User: The target is adenosylcobinamide kinase from Desulfovibrionaceae.

Target sequence: MIALILGGEKSGKSDFALEYLLAAPEPRLFVATGKALDPAFRAQIQRHRQERPTDIPVAEAGADLASVLSAAKGRYACVLVDALDFWLFACRQSPDPDGHVRALLACLDSWGESDIFLVSAEIGLGPIAATSETRAFVRALGELNRAVAKRADKAWLVAAGLPLQLK

Starting minibinder: GPVTIELIIRIDGETQTVRIVLDEEGEVGTAVIRLAGVTVRIMVSRKSVMLLVRGQYFMYKVRKRNTEPLDGDDSVTIIKHN

Computed backbone of the complex, before any changes:
Amino acid sequence: MIALILGGEKSGKSDFALEYLLAAPEPRLFVATGKALDPAFRAQIQRHRQERPTDIPVAEAGADLASVLSAAKGRYACVLVDALDFWLFACRQSPDPDGHVRALLACLDSWGESDIFLVSAEIGLGPIAATSETRAFVRALGELNRAVAKRADKAWLVAAGLPLQLK
Amino acid sequence: GPVTIELIIRIDGETQTVRIVLDEEGEVGTAVIRLAGVTVRIMVSRKSVMLLVRGQYFMYKVRKRNTEPLDGDDSVTIIKHN
Repeated sequence: MIALILGGEKSGKSDFALEYLLAAPEPRLFVATGKALDPAFRAQIQRHRQERPTDIPVAEAGADLASVLSAAKGRYACVLVDALDFWLFACRQSPDPDGHVRALLACLDSWGESDIFLVSAEIGLGPIAATSETRAFVRALGELNRAVAKRADKAWLVAAGLPLQLK
Repeated sequence: GPVTIELIIRIDGETQTVRIVLDEEGEVGTAVIRLAGVTVRIMVSRKSVMLLVRGQYFMYKVRKRNTEPLDGDDSVTIIKHN
């Protein structure tokens, strides 16, 4: 089962997704997008591991998310990816961003029976971006969200900590 | 060799500096800070910075040194150290 979880900043979208992951049967995997050497980012990863049962492994993914998910396929009952907006930024720093997006979508097309939850930002209710670069990113994120939503069995919008099921 | 991207972020008159070391070309670093009660999510590469502030994305190119607007009087100064 493929689920897309959308929400705005501070909507509770990541908390909703993490609660579902923590309630899922083992084995479970949390996939964090991006890497940082900043102590604040390391503390955030550690809080995710410790705020709920502490035995959920964390994998880090850059633009190579599709490879990480393909290696995880069939090995976990539930996988949570947090978040697609950060992943899309990483893709757009690579020589072939569209190739990474196509690889993710192909991976979802063959996902199989286990659960995957993908967290992304809802952007249709946000402010208009000021620069052409930001507008291009927001457009690409909207296109990614639509492509993932087409493949998802379930989709949720989280607002004010409350999930609304969209499909 | 490694590159350090320094961000000097000003929100509501408060300032915080974030330094992200990028060891490889194409590498992306991330940080999350709180400044003046505002959560700022940051991603950087050697070429670009993205900030998410109050639900709004701000994307800027990395230069030797540049100061860019955020919302209102808020700003970010981006410094590349080789």

Reply: All structures and binding changes here are computed predictions, not measurements.

User: I only have budget for designs that improve binding. Does S45→N in the binder qualify?

Reply: It doesn't; predicted binding goes down. Either side chain at this loop position hydrogen-bonds to and rests against target Q93, so the local contacts don't explain the drop. Elsewhere, binder T30 loses its backbone hydrogen bond with target K35, which may contribute.

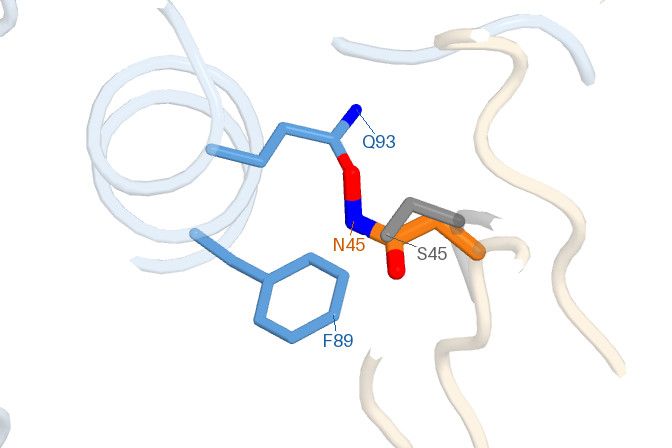
S45→N beside target F89 and Q93, with the old side chain gray, the new one orange and target residues blue. In every panel, a dashed line is a polar contact in that particular model; a bond that most other predictions lack is treated as absent in the text.

User: What's the likely effect of V28→T/V32→L/Y57→Q/F58→M?

Reply: Likely a large loss in predicted binding. On strand 6, binder Y57 hydrogen-bonds to target D85 and lies against F137 and L141, whereas glutamine only grazes them. Binder position 28 loses target Q93, and binder R41 loses its salt bridge to target E9. Binder L32 adds a backbone hydrogen bond to target D38, while position 58 stays peripheral. Removing the aromatic ring is a plausible cause, but no substitution is isolated.

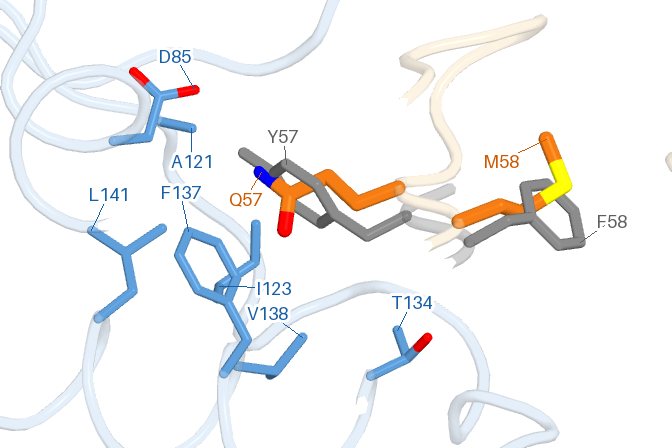
Y57→Q/F58→M with target D85, T134, F137 and L141.

User: In what direction, if any, would M59→I move binding?

Reply: Upward, in the prediction, making this the running best. On strand 6, isoleucine keeps contact with target F89 and F137 and the backbone hydrogen bond to T134, though it stops packing against T134. Binder M43 gains target A90 and binder M50 gains target F86, while binder V28 loses target F89. The branched side chain may suit the strand and help its neighbors settle.

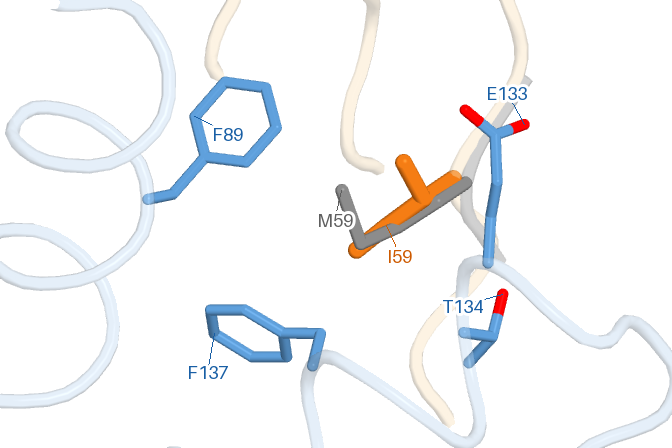
M59→I with target F89, E133, T134 and F137.

User: Is V28→I/M43→I/Y60→Q/K61→R worth my budget?

Reply: No; predicted binding is flat against the running best. In its loop, binder I28 adds contact with target G34 and a backbone hydrogen bond with K35. However, binder position 43 loses target A90, binder I59 loses target F89, and positions 60 and 61 give up their faint contacts. Gains and losses may cancel.

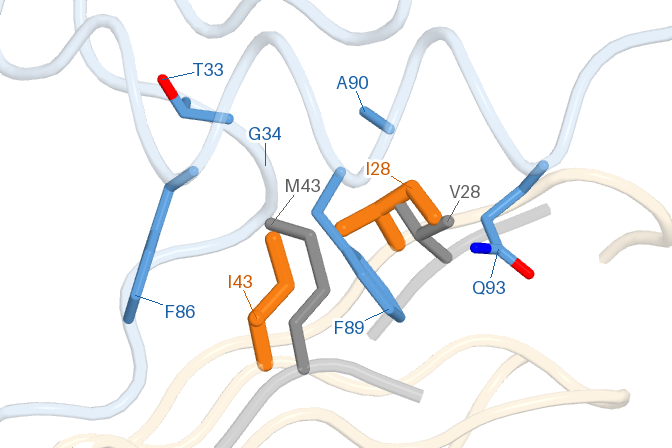
V28→I/M43→I with target G34, F86, F89, A90 and Q93.

User: What would G29→W/M43→V/L52→S/G55→Y likely do?

Reply: A large loss in binding is expected. Binder W29 meets target K35, A36 and L37, and binder Y55 meets target E9. But serine at 52, on strand 5, gives up leucine's packing against target F86, binder V43 misses target A90, and binder T39 loses its hydrogen bond to target K10. Lost hydrophobic contact or the replacement of two flexible glycines could be responsible; this design can't separate them.

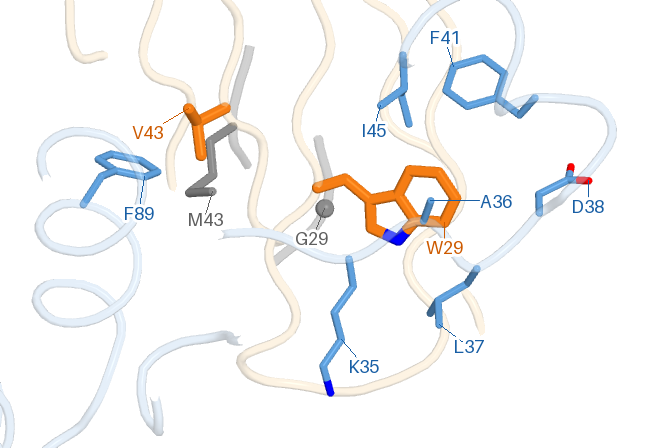
M43→V and G29→W with target K35, A36, L37 and F89.

User: Which way, if any, would Q56→L move binding?

Reply: Sharply downward, by prediction. Binder Q56, on strand 6, rests against P127 in a target loop. The leucine design can't be placed reliably on the target, so there are no trustworthy new contacts to explain the loss.

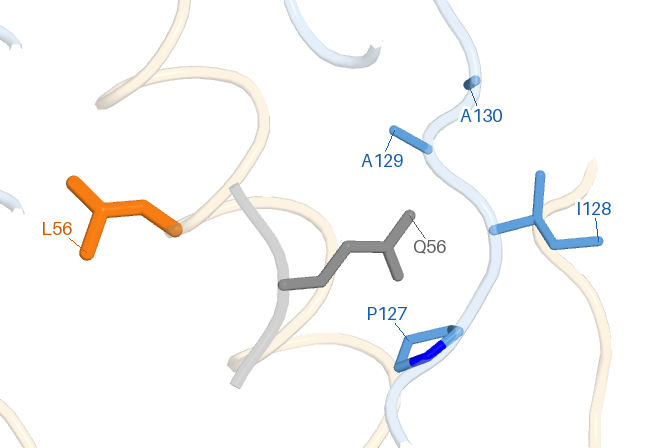
Q56→L laid onto the earlier design's pose, near target P127, I128, A129 and A130.

User: Does S48→N qualify as an improvement?

Reply: It doesn't; modelled binding is flat. Serine on strand 5 touches target F89. Asparagine keeps that contact and adds packing and a hydrogen bond to target Q93. The new bond may merely repay the cost of taking polar groups out of water.

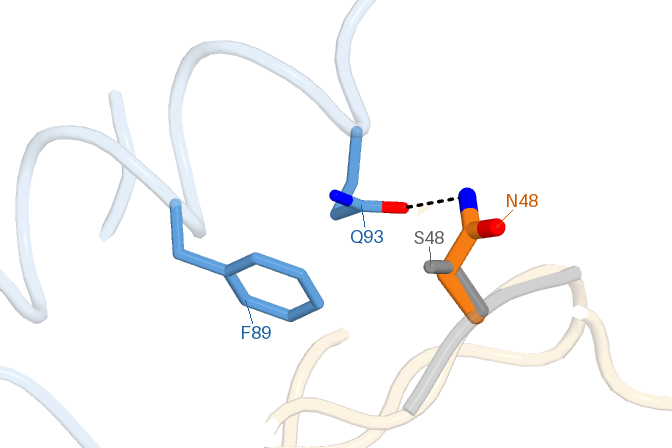
S48→N with target F89 and Q93.

User: What's the likely effect of M50→Q?

Reply: A large loss in computed binding. From strand 5, methionine contacts target F86, F89 and F137, while glutamine keeps only F89. Binder V28 regains target F89, but binder I59 loses it and binder M43 loses target A90. A polar amide probably suits this aromatic patch poorly, despite its similar length.

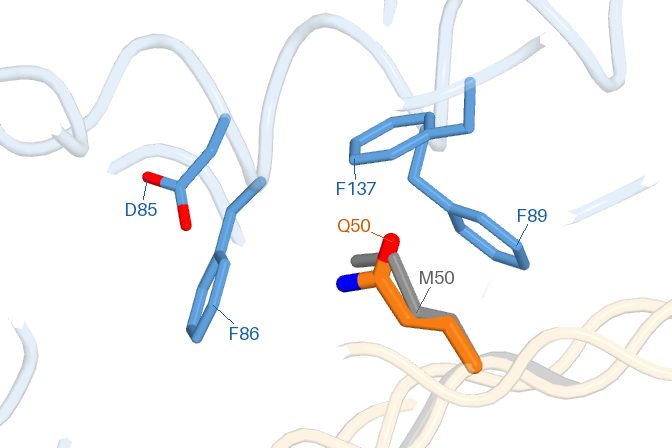
M50→Q with target D85, F86, F89 and F137.

User: In what direction, if any, would M43→A move binding?

Reply: Upward, as modelled, so it joins M59→I in the running best. Alanine on strand 4 still touches target F86 and F89, giving up only A90. Target F89 regains binder V28 and loses binder I59. The contacts don't clearly explain the gain, though a methyl group may fit here without the cost of immobilizing a long side chain.

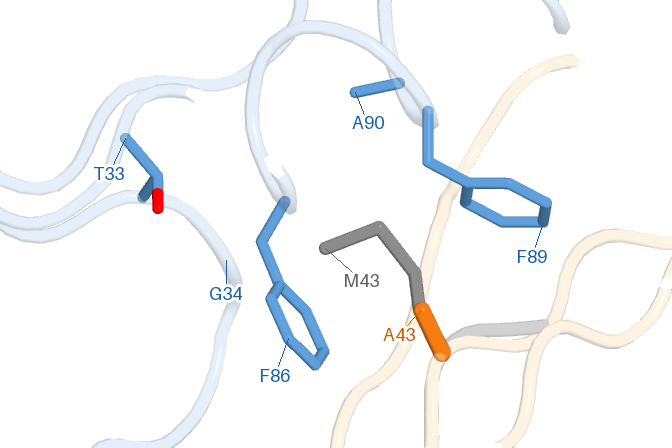
M43→A with target F86, F89 and A90.

User: Does M50→V earn a place in my budget?

Reply: No; predicted binding goes down. Valine holds target F86 and F89 but loses F137, and a new salt bridge from binder R41 to target D85 doesn't make up the difference. Together with the glutamine design, this suggests that position 50 needs both hydrophobicity and reach.

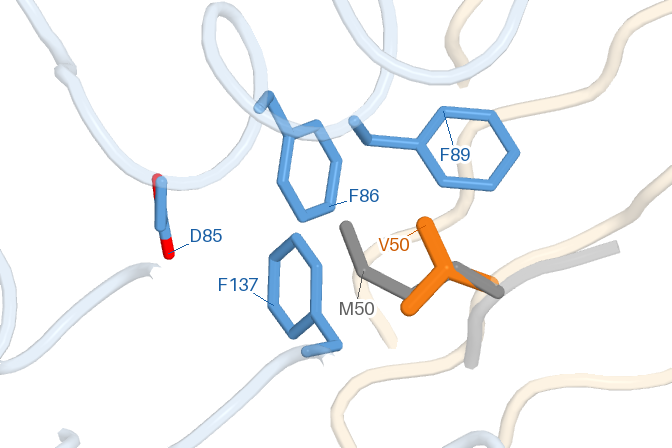
M50→V with target D85, F86, F89 and F137.

User: What should I expect from S48→M?

Reply: Likely no real change in predicted binding. Methionine keeps target F89 and extends to Q93 and E133, while binder Y60 settles against target T131. As with asparagine, extra contact from this position brings no evident benefit alone.

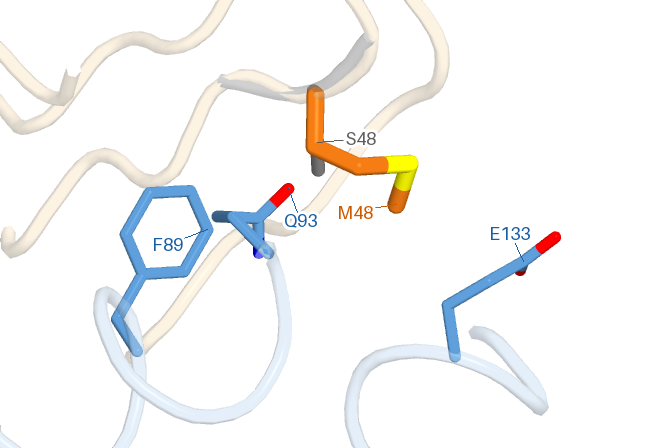
S48→M with target F89, Q93 and E133.

User: Would Y60→P move binding either way?

Reply: No; computed binding stays put. The tyrosine on strand 6 only brushes target T131 and E133, and proline makes no lasting contact. Proline often disrupts strands, but this position appears to tolerate it.

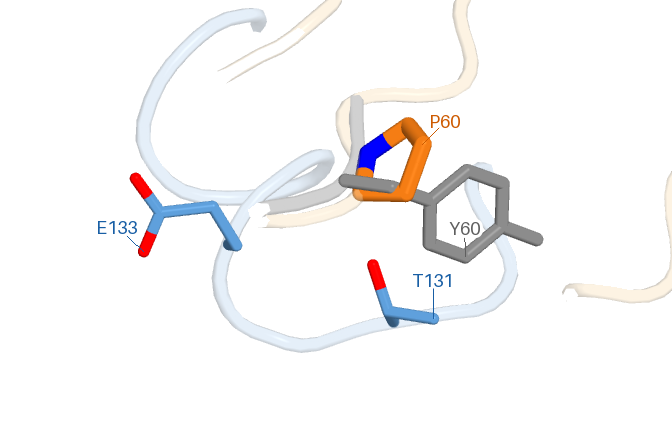
Y60→P with target T131 and E133.

User: If I only pay for improvements, does R34→P qualify?

Reply: It doesn't; predicted binding is level. Arginine on strand 3 puts a positive charge near target K10, whereas proline has no stable contact with the target. Any repulsion may be weak, or its relief may be offset by proline's cost to the strand.

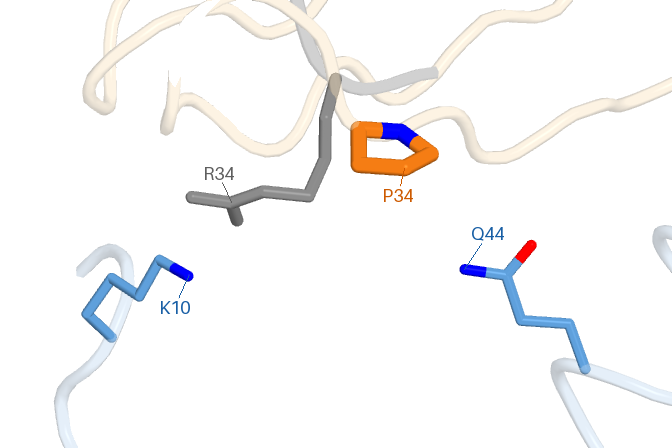
R34→P with target K10 and Q44.

User: What's the likely effect of G26→Y/A31→D/S48→M/L52→K?

Reply: Likely a gain in predicted binding, and all four substitutions enter the running best. Binder Y26 reaches from its loop to target S94 and P95, where glycine made no persistent contact. On strand 5, binder L52 only skims the target, while lysine forms a salt bridge with target D85 and lies against F86, despite the like charge of target K13 nearby. Binder D31 grazes target A36, and binder M48 again adds target Q93 and E133.

Elsewhere, target T131 gains a backbone hydrogen bond from binder I59 and contact with binder Y60, while binder E27 loses its salt bridge to target K35. Since S48→M alone is neutral, the gain probably involves the others, but none can be credited individually.

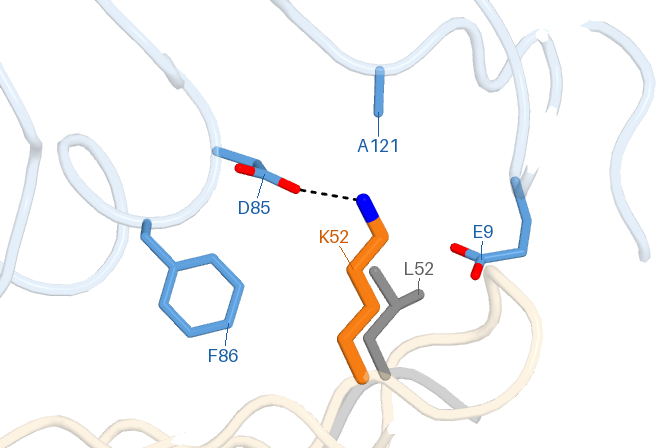
L52→K with target E9, D85, F86 and A121.

User: In what direction, if any, would R41→K move binding?

Reply: Neither; modelled binding holds steady, and the running best keeps arginine. Both side chains lie against target F86 from strand 4. Lysine adds a salt bridge to target D38 without apparent benefit, perhaps because water competes for those charges.

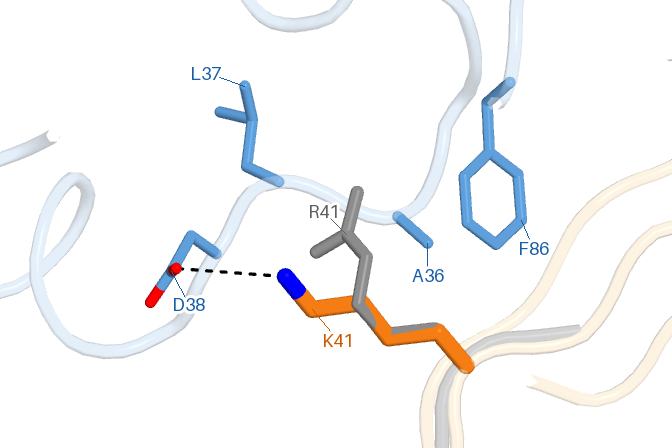
R41→K with target A36, L37, D38 and F86.

User: Which design ranks highest overall?

Reply: The one carrying G26→Y/A31→D/M43→A/S48→M/L52→K/M59→I. It is predicted to bind far better than the start, with a confidently modelled interface.

Its sequence: GPVTIELIIRIDGETQTVRIVLDEEYEVGTDVIRLAGVTVRIAVSRKMVMLKVRGQYFIYKVRKRNTEPLDGDDSVTIIKHN

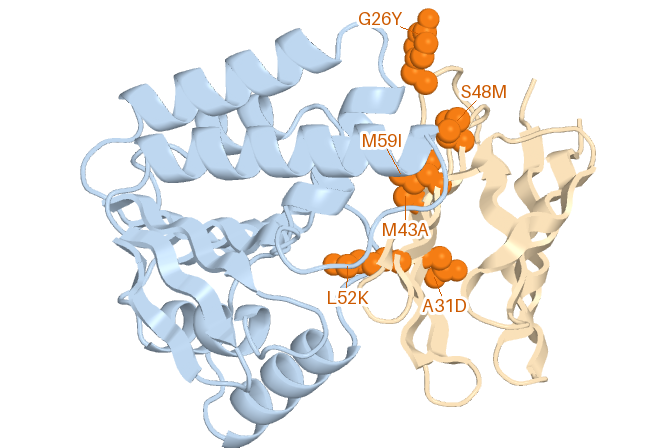
The whole final complex, with the target pale blue, the binder pale orange and side chains that differ from the start as orange spheres.

User: What does this target want from a binder?

Reply: The predictions favor hydrophobic cover over the target's helical F86, F89 and F137, with side chains sized to their places: small alanine at binder position 43, long methionine at 50 and branched isoleucine at 59. Around that core, they favor keeping binder S45 beside target Q93, binder Q56 against target P127 and, less certainly, binder Y57, whose ring and hydroxyl can serve target F137, L141 and D85. An aromatic at binder 26 and a lysine at 52 facing target D85 are supported only as part of a combination.

Binder positions 34, 41, 48 and 60 tolerate the replacements tried, and an extra hydrogen bond or salt bridge is no guarantee of better predicted binding. The predictions argue against a polar or shorter side chain at 50, asparagine at 45 and leucine at 56.